Scientist: The target is a glutaredoxin family protein from an Actinomycetes bacterium: MQSITVRLIGKPGCHLCDEANLVIEQVVKSFSNVVVEHRNLSEKTEWESEYGDKIPVIHIDDQEFAYWRVDAGALADELLSRGGLPEASESE

The starting nanobody, numbered sequentially along its chain, is: QVQLVESGGGLVQVGGSLRLSCVVSGSDFSTAIVGWYRQAPGKRREMVADIFSSGYAIYAGSVKGRFTISRDNAKKTSYLQMNNVKPEDTGVYYCRLLSYSPYWGQGTQVTVSS

This is the structural model for those sequences.
Amino acid sequence: MQSITVRLIGKPGCHLCDEANLVIEQVVKSFSNVVVEHRNLSEKTEWESEYGDKIPVIHIDDQEFAYWRVDAGALADELLSRGGLPEASESE
Amino acid sequence: QVQLVESGGGLVQVGGSLRLSCVVSGSDFSTAIVGWYRQAPGKRREMVADIFSSGYAIYAGSVKGRFTISRDNAKKTSYLQMNNVKPEDTGVYYCRLLSYSPYWGQGTQVTVSS
Repeated sequence: MQSITVRLIGKPGCHLCDEANLVIEQVVKSFSNVVVEHRNLSEKTEWESEYGDKIPVIHIDDQEFAYWRVDAGALADELLSRGGLPEASESE
Repeated sequence: QVQLVESGGGLVQVGGSLRLSCVVSGSDFSTAIVGWYRQAPGKRREMVADIFSSGYAIYAGSVKGRFTISRDNAKKTSYLQMNNVKPEDTGVYYCRLLSYSPYWGQGTQVTVSS
């Protein structure tokens, strides 16, 4: 089974990070094989130097997808194209 | 400015049908995720159905097979067809449009009576 990781790189007190997280959480709960990962910018020196002025940065499986804001439709389409599995409730 | 206006709510008997409509004014309907959510008294708002821009639809397990979400991008309208309704379907139904932010309608009451 393949799981897709959506990673938000940000920091505490970041309003744009909070807004992006709201969208990500609402999109990701429609998929059974997608998980959300929250990381702090300070966890890696590379992130601090590369992303310091453009947080949040959103990665999908270690690839930059968006920064500052994320569009729900664009995110959902990208997850589908990468093998995301919309919520499985087929056997109810 | 995004505005969502629900209509079609009301009283419906158990086993009956009702169709809800949501008209969206604003510029990003065709690319957004559109959904229907509901809230019963004393409970938290829950997802009923979402429909992606591609037309792919997701349903809560409790309504799958009974409710159908659809969208008409030309009319900027989403529909929720509710069939074989149950008392548990009673609540306020909200249209939601999700793009860079969630946008919500004011809600329309659905009451299922026996």

Every structure and binding outcome here is computed, and none is measured.

Scientist: Would Phe52→Leu + Ile58→Thr + Ser101→Leu in the nanobody be a predicted gain or loss for binding?

Colleague: A large loss, with no reliable pose. In the starting design, CDR2's Phe52 rests against target Ser30, Phe31 and Leu80, and Ile58 against target Pro86, while CDR3's Ser101 grazes target Val23 and Arg69. Shrinking two hydrophobic side chains may weaken CDR2's grip, but the three effects can't be separated.

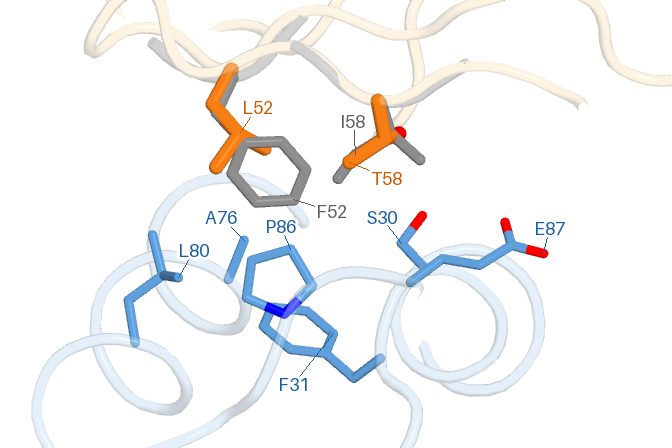
Phe52→Leu and Ile58→Thr laid onto the starting pose near target Phe31, Leu80 and Pro86, with old side chains gray, new ones orange and target residues blue. Only one of the repeated predictions is pictured each time, with dashes for its possible hydrogen bonds; the description keeps to bonds found in a majority of the models.

Scientist: Is the Tyr56→Gln + Pro102→Val variant predicted to hold the target as well as the starting design?

Colleague: Yes, and better, so it becomes the incumbent. In CDR3, Val102 keeps proline's contact with target Leu22 and adds Val23, plausibly suiting that hydrophobic stretch of helix. Ser101 gains a hydrogen bond to target Glu19. In CDR2, Gln56 only brushes target Leu80 and Pro86, where tyrosine leaned on Pro86.

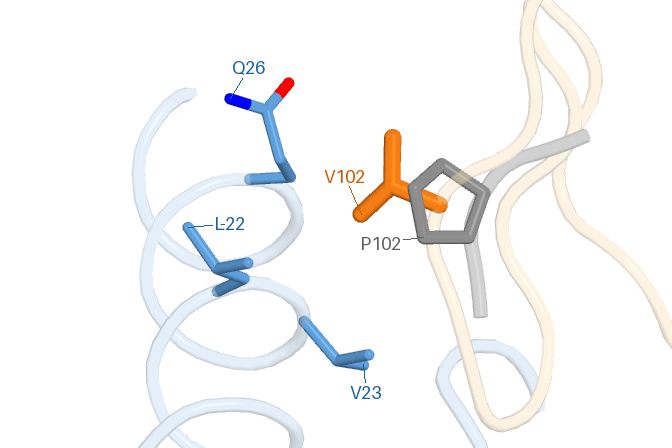
Pro102→Val beside target Leu22, Val23 and Gln26.

Scientist: Would Tyr59→Leu + Ser99→Glu help or hurt the modelled interaction?

Colleague: Neither, really, so the incumbent stays. CDR2 position 59 hardly reaches target Ala88 either way. CDR3 position 99 keeps its backbone-to-backbone hydrogen bond with target Ala72, which needs no particular side chain.

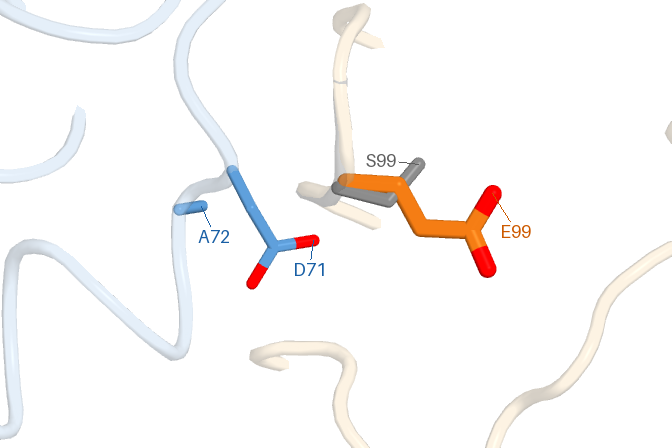
Ser99→Glu beside target Asp71 and Ala72.

Scientist: Is Phe52→Leu + Ser101→Asp a predicted gain or loss?

Colleague: Neither one, and it isn't kept. Leu52 retains target Leu80 but gives up Ser30, Phe31 and Pro86. Asp101 trades serine's hydrogen bonds to target Glu19 and Arg69 for a salt bridge with Arg69, placing its negative charge near Glu19's. Binder Gln56 and Leu98 gain packing, so gains and losses may cancel.

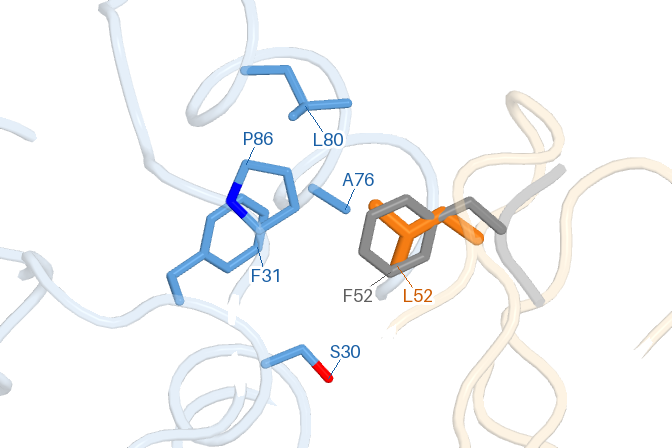
Phe52→Leu among target Ser30, Phe31, Leu80 and Pro86.

Scientist: With Ile33→Leu + Leu98→Phe, is the nanobody expected to hold on as well?

Colleague: No, less well. CDR1's Ile33 sat against target Ala72, whereas leucine just skims Gly73. CDR3's Phe98 adds target Val23 to leucine's contacts with Gln26, Val27 and Ala72. Binder Ser53 gains a hydrogen bond to target Asp77, but those from Arg96 to target Gln26 and Ser101 to target Glu19 vanish. The ring may be nudging its neighbors out of place.

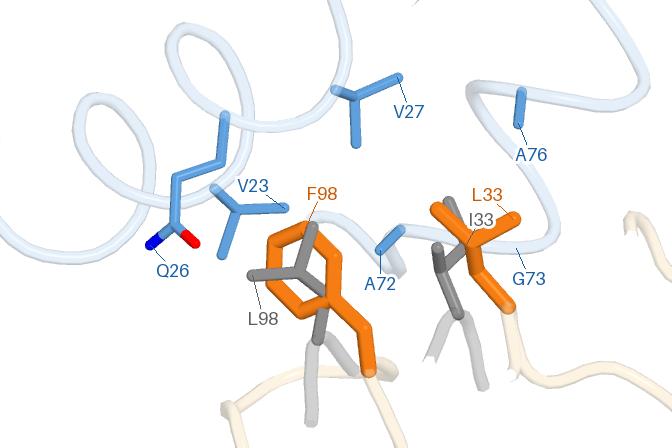
Leu98→Phe and Ile33→Leu near target Val23, Gln26, Val27 and Ala72.

Scientist: Would Arg96→Gln + Tyr100→Asn, both in CDR3, help or hurt in the predictions?

Colleague: Hurt, badly. Gln96 preserves the hydrogen bond to target Gln26, and framework Tyr37 adds another. But Tyr100 lay against the target loop of Arg69, Val70 and Asp71, which the small, polar asparagine scarcely reaches. Losing that broad aromatic surface is the likelier cause.

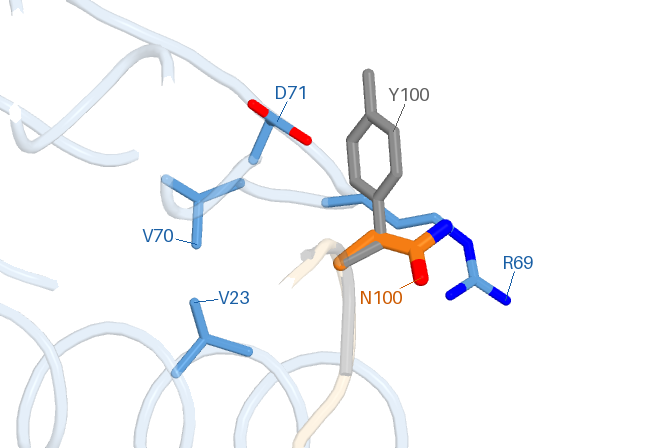
Tyr100→Asn beside target Arg69, Val70 and Asp71.

Scientist: Gain or loss in predicted binding for Phe52→Ile + Ile58→Leu + Ser101→Arg?

Colleague: A large loss, leaving no trustworthy pose. The substitutions remove Phe52's ring, reshape the side chain touching target Ser30, Pro86 and Ala88, and put a long cation where serine bonded to target Glu19 and Arg69. Repulsion from Arg69 is one possible contributor.

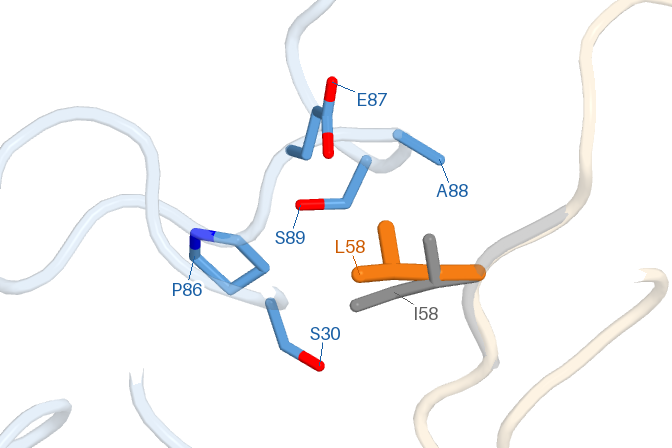
Ile58→Leu laid onto the incumbent's pose near target Ser30, Pro86 and Ala88.

Scientist: Does the Gln56→His + Leu98→Phe variant hold on as well in the model?

Colleague: No, it holds less well. His56 settles against target Pro86, and Phe98 again reaches target Val23. Despite some new contacts elsewhere, Phe52 loses target Ser30 and Pro86, and Ser101 loses target Glu19. Both Phe98 variants drop the Ser30 and Glu19 contacts, which suggests the extra bulk shifts the fit.

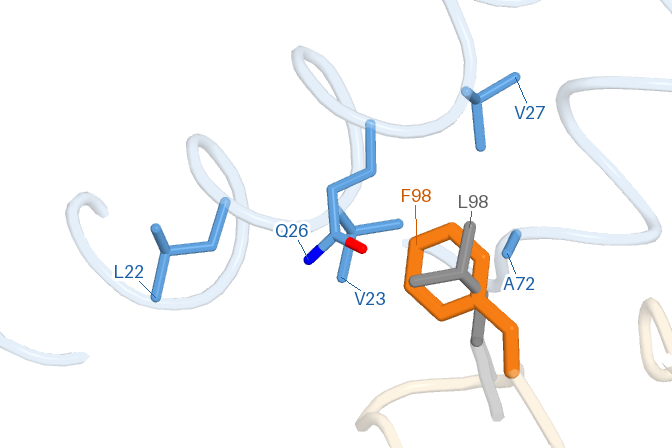
Leu98→Phe near target Val23, Gln26, Val27 and Ala72.

Scientist: Would Phe52→Leu + Gln56→Tyr be expected to help or hurt?

Colleague: Hurt, by a lot. Tyr56 regains its packing on target Pro86, but Leu52 makes only glancing contact with target Ala76 and Leu80. Leucine was tolerated alongside Gln56 and Asp101, so its cost seems to depend on the surrounding residues.

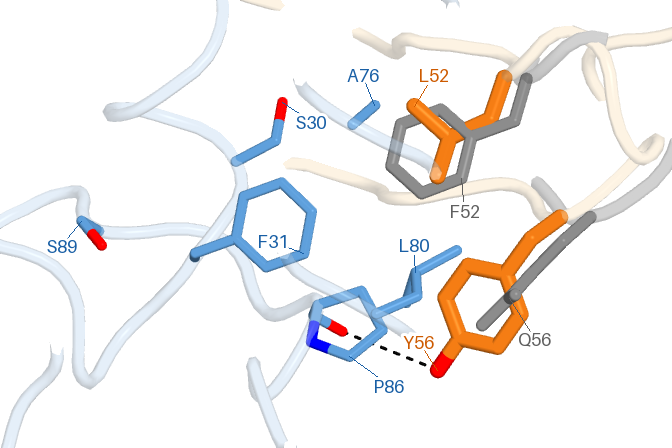
Phe52→Leu and Gln56→Tyr near target Phe31, Leu80 and Pro86.

Scientist: Is Phe52→Asp + Gln56→Gly a computed gain or loss?

Colleague: A large loss, and no convincing complex emerges. Aspartate would put a charge where the ring met target Phe31, Leu80 and Pro86, and glycine removes the neighboring side chain altogether. Both seem poorly suited to a hydrophobic patch.

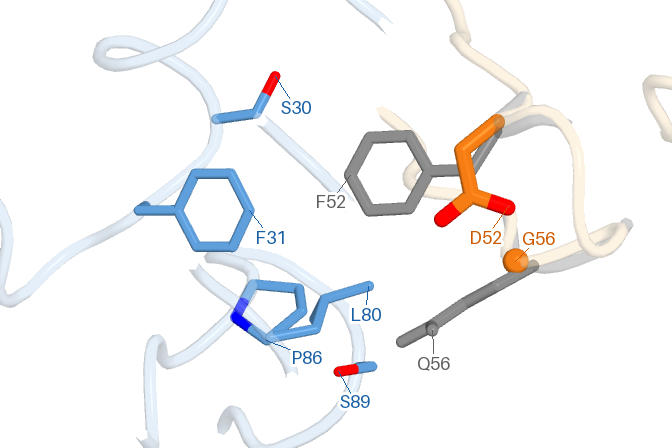
Phe52→Asp and Gln56→Gly laid onto the incumbent's pose near target Phe31, Leu80 and Pro86.

Scientist: Is the Thr31→Arg + Ser99→Asn variant predicted to hold on as well?

Colleague: Yes, about as well, so the incumbent stands. CDR1's Thr31 grazed target Asp71 and Gly73, and arginine forms a salt bridge with Asp71. Asn99 keeps the backbone bond to target Ala72. Salt bridges at an interface's edge compete with water, which may explain the lack of benefit.

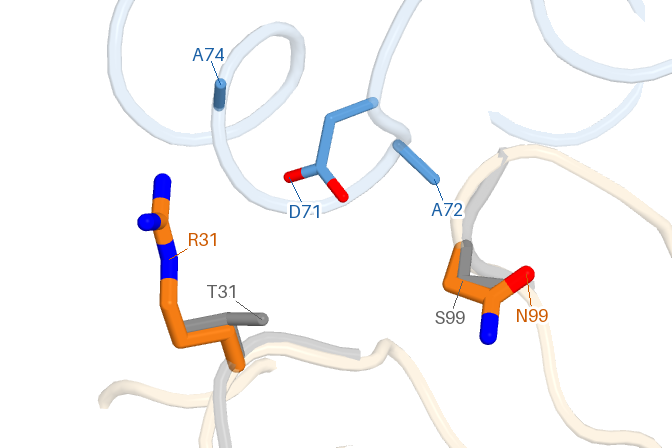
Ser99→Asn and Thr31→Arg near target Asp71 and Ala72.

Scientist: Would Ile33→Val + Leu98→Tyr help or hurt the predicted interaction?

Colleague: Hurt severely, with no dependable pose. Valine shortens the side chain that met target Ala72, and tyrosine brings a ring to leucine's place against target Gln26, Val27 and Ala72. Crowding would fit the Phe98 results, though position 98 never changes alone.

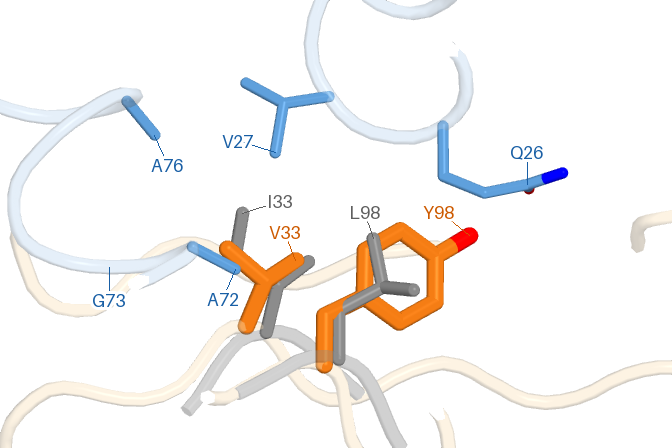
Leu98→Tyr and Ile33→Val laid onto the incumbent's pose near target Gln26, Val27 and Ala72.

Scientist: Would Arg96→Ile + Ser99→Asn be a gain or a loss in the model?

Colleague: A gain, and it is the new incumbent. Ile96 packs against target Gln26 in place of arginine's hydrogen bond, and Tyr37 now bonds to that glutamine. Asn99 keeps the backbone bond. Ile33 picks up target Gly73, and Phe52 swaps target Pro86 for Ala76. Asn99 appeared in a neutral variant earlier, which hints that the compact, uncharged Ile96 matters more, without proving it.

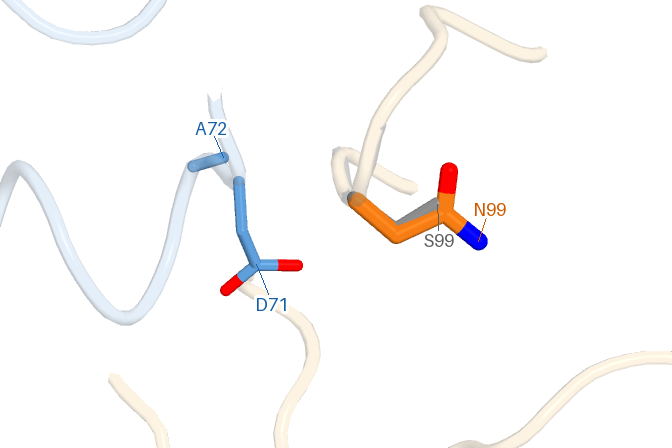
Ser99→Asn beside target Asp71 and Ala72.

Scientist: With Gln56→Asp + Ser101→Thr, is the hold expected to be as good?

Colleague: No, far weaker, and the pose becomes uncertain. Gln56 now rested on target Pro86, where a charge may be unwelcome. Threonine keeps a hydroxyl, but its methyl could disturb serine's bonds to target Glu19 and Arg69. Without a pose, neither explanation can be checked.

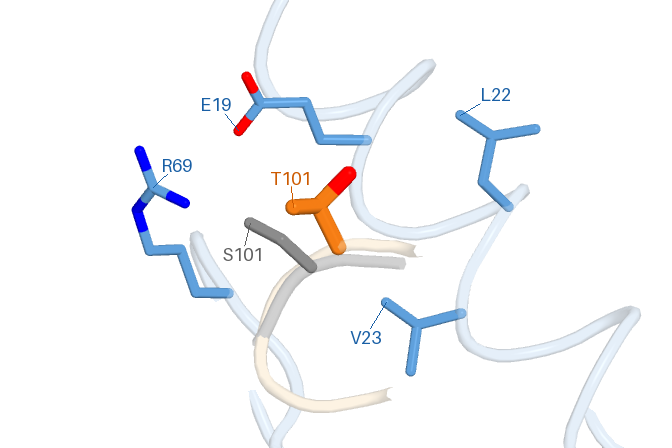
Ser101→Thr near target Glu19, Leu22, Val23 and Arg69.

Scientist: Would Ile58→Thr + Asn99→Tyr + Val102→Ala help or hurt predicted binding?

Colleague: Hurt greatly, with no credible pose. Ile58 covered target Ser30 and Pro86 through Ala88, and Val102 covered target Leu22, Val23 and Gln26. Trimming both probably removes packing at separate sites, while bulky Tyr99 might disturb the backbone bond to target Ala72.

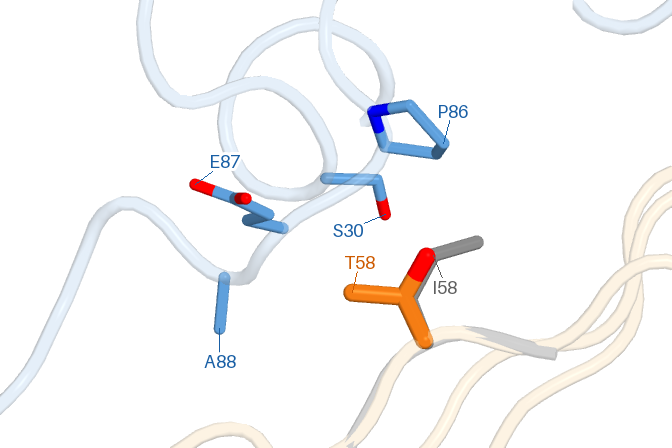
Ile58→Thr laid onto the incumbent's pose near target Ser30, Pro86, Glu87 and Ala88.

Scientist: And Thr31→Asn + Asp50→Asn + Gln56→Leu, a predicted gain or loss?

Colleague: A gain, so all three are carried forward. Leu56 adds target Leu80 to glutamine's contact with Pro86, extending the hydrophobic packing. CDR2's Asn50 keeps aspartate's hydrogen bond to target Ser30 without the charge. Asn31 only brushes target Gly73 and no longer reaches Asp71. Leu56 is a plausible driver, but none is isolated.

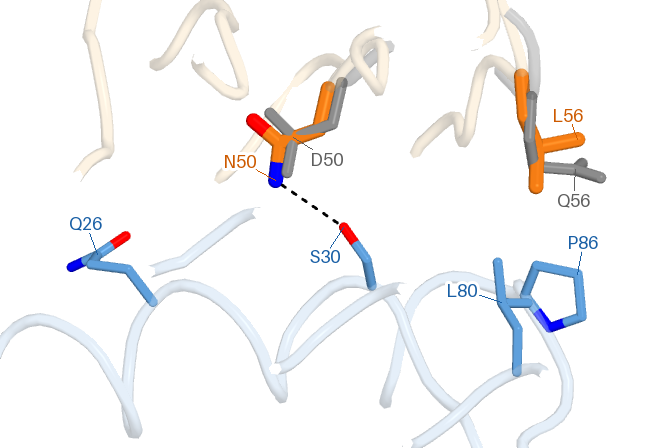
Gln56→Leu and Asp50→Asn near target Ser30, Leu80 and Pro86.

Scientist: Which design comes out best overall?

Colleague: That last variant, predicted to bind far better than the start and with a confidently modelled interface. It carries Thr31→Asn + Asp50→Asn + Tyr56→Leu + Arg96→Ile + Ser99→Asn + Pro102→Val: QVQLVESGGGLVQVGGSLRLSCVVSGSDFSNAIVGWYRQAPGKRREMVANIFSSGLAIYAGSVKGRFTISRDNAKKTSYLQMNNVKPEDTGVYYCILLNYSVYWGQGTQVTVSS

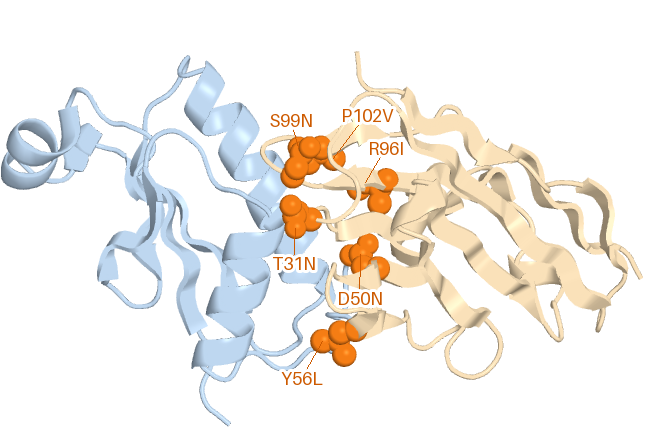
The final complex, with the target pale blue, the binder pale orange and side chains that differ from the start as orange spheres.

Scientist: What does this target want from a binder?

Colleague: The predictions favor hydrophobic packing at two main sites. In CDR2, Phe52, Leu56 and Ile58 together cover target Ser30, Phe31, Leu80 and Pro86. In CDR3, the aliphatic Ile96, Leu98 and Val102 meet the target helix at Leu22, Val23 and Gln26, while aromatic Tyr100 lies on the target loop from Arg69 to Asp71. CDR1's Ile33 adds target Ala72 and Gly73.

Neutral polar groups complete the fit: binder Tyr37 bonds to target Gln26, Asn50 to Ser30, and the small Ser101 to both Glu19 and Arg69. Binder position 99 bonds through its backbone and accepts serine, glutamate or asparagine.

Since the substitutions come in groups, the warnings are inferences. The predictions disfavor rings at binder position 98, negative charge at 52 or 56, and smaller side chains at 58 or 100. Replacing Phe52 is risky, and the variants with added salt bridges bring no net predicted gain.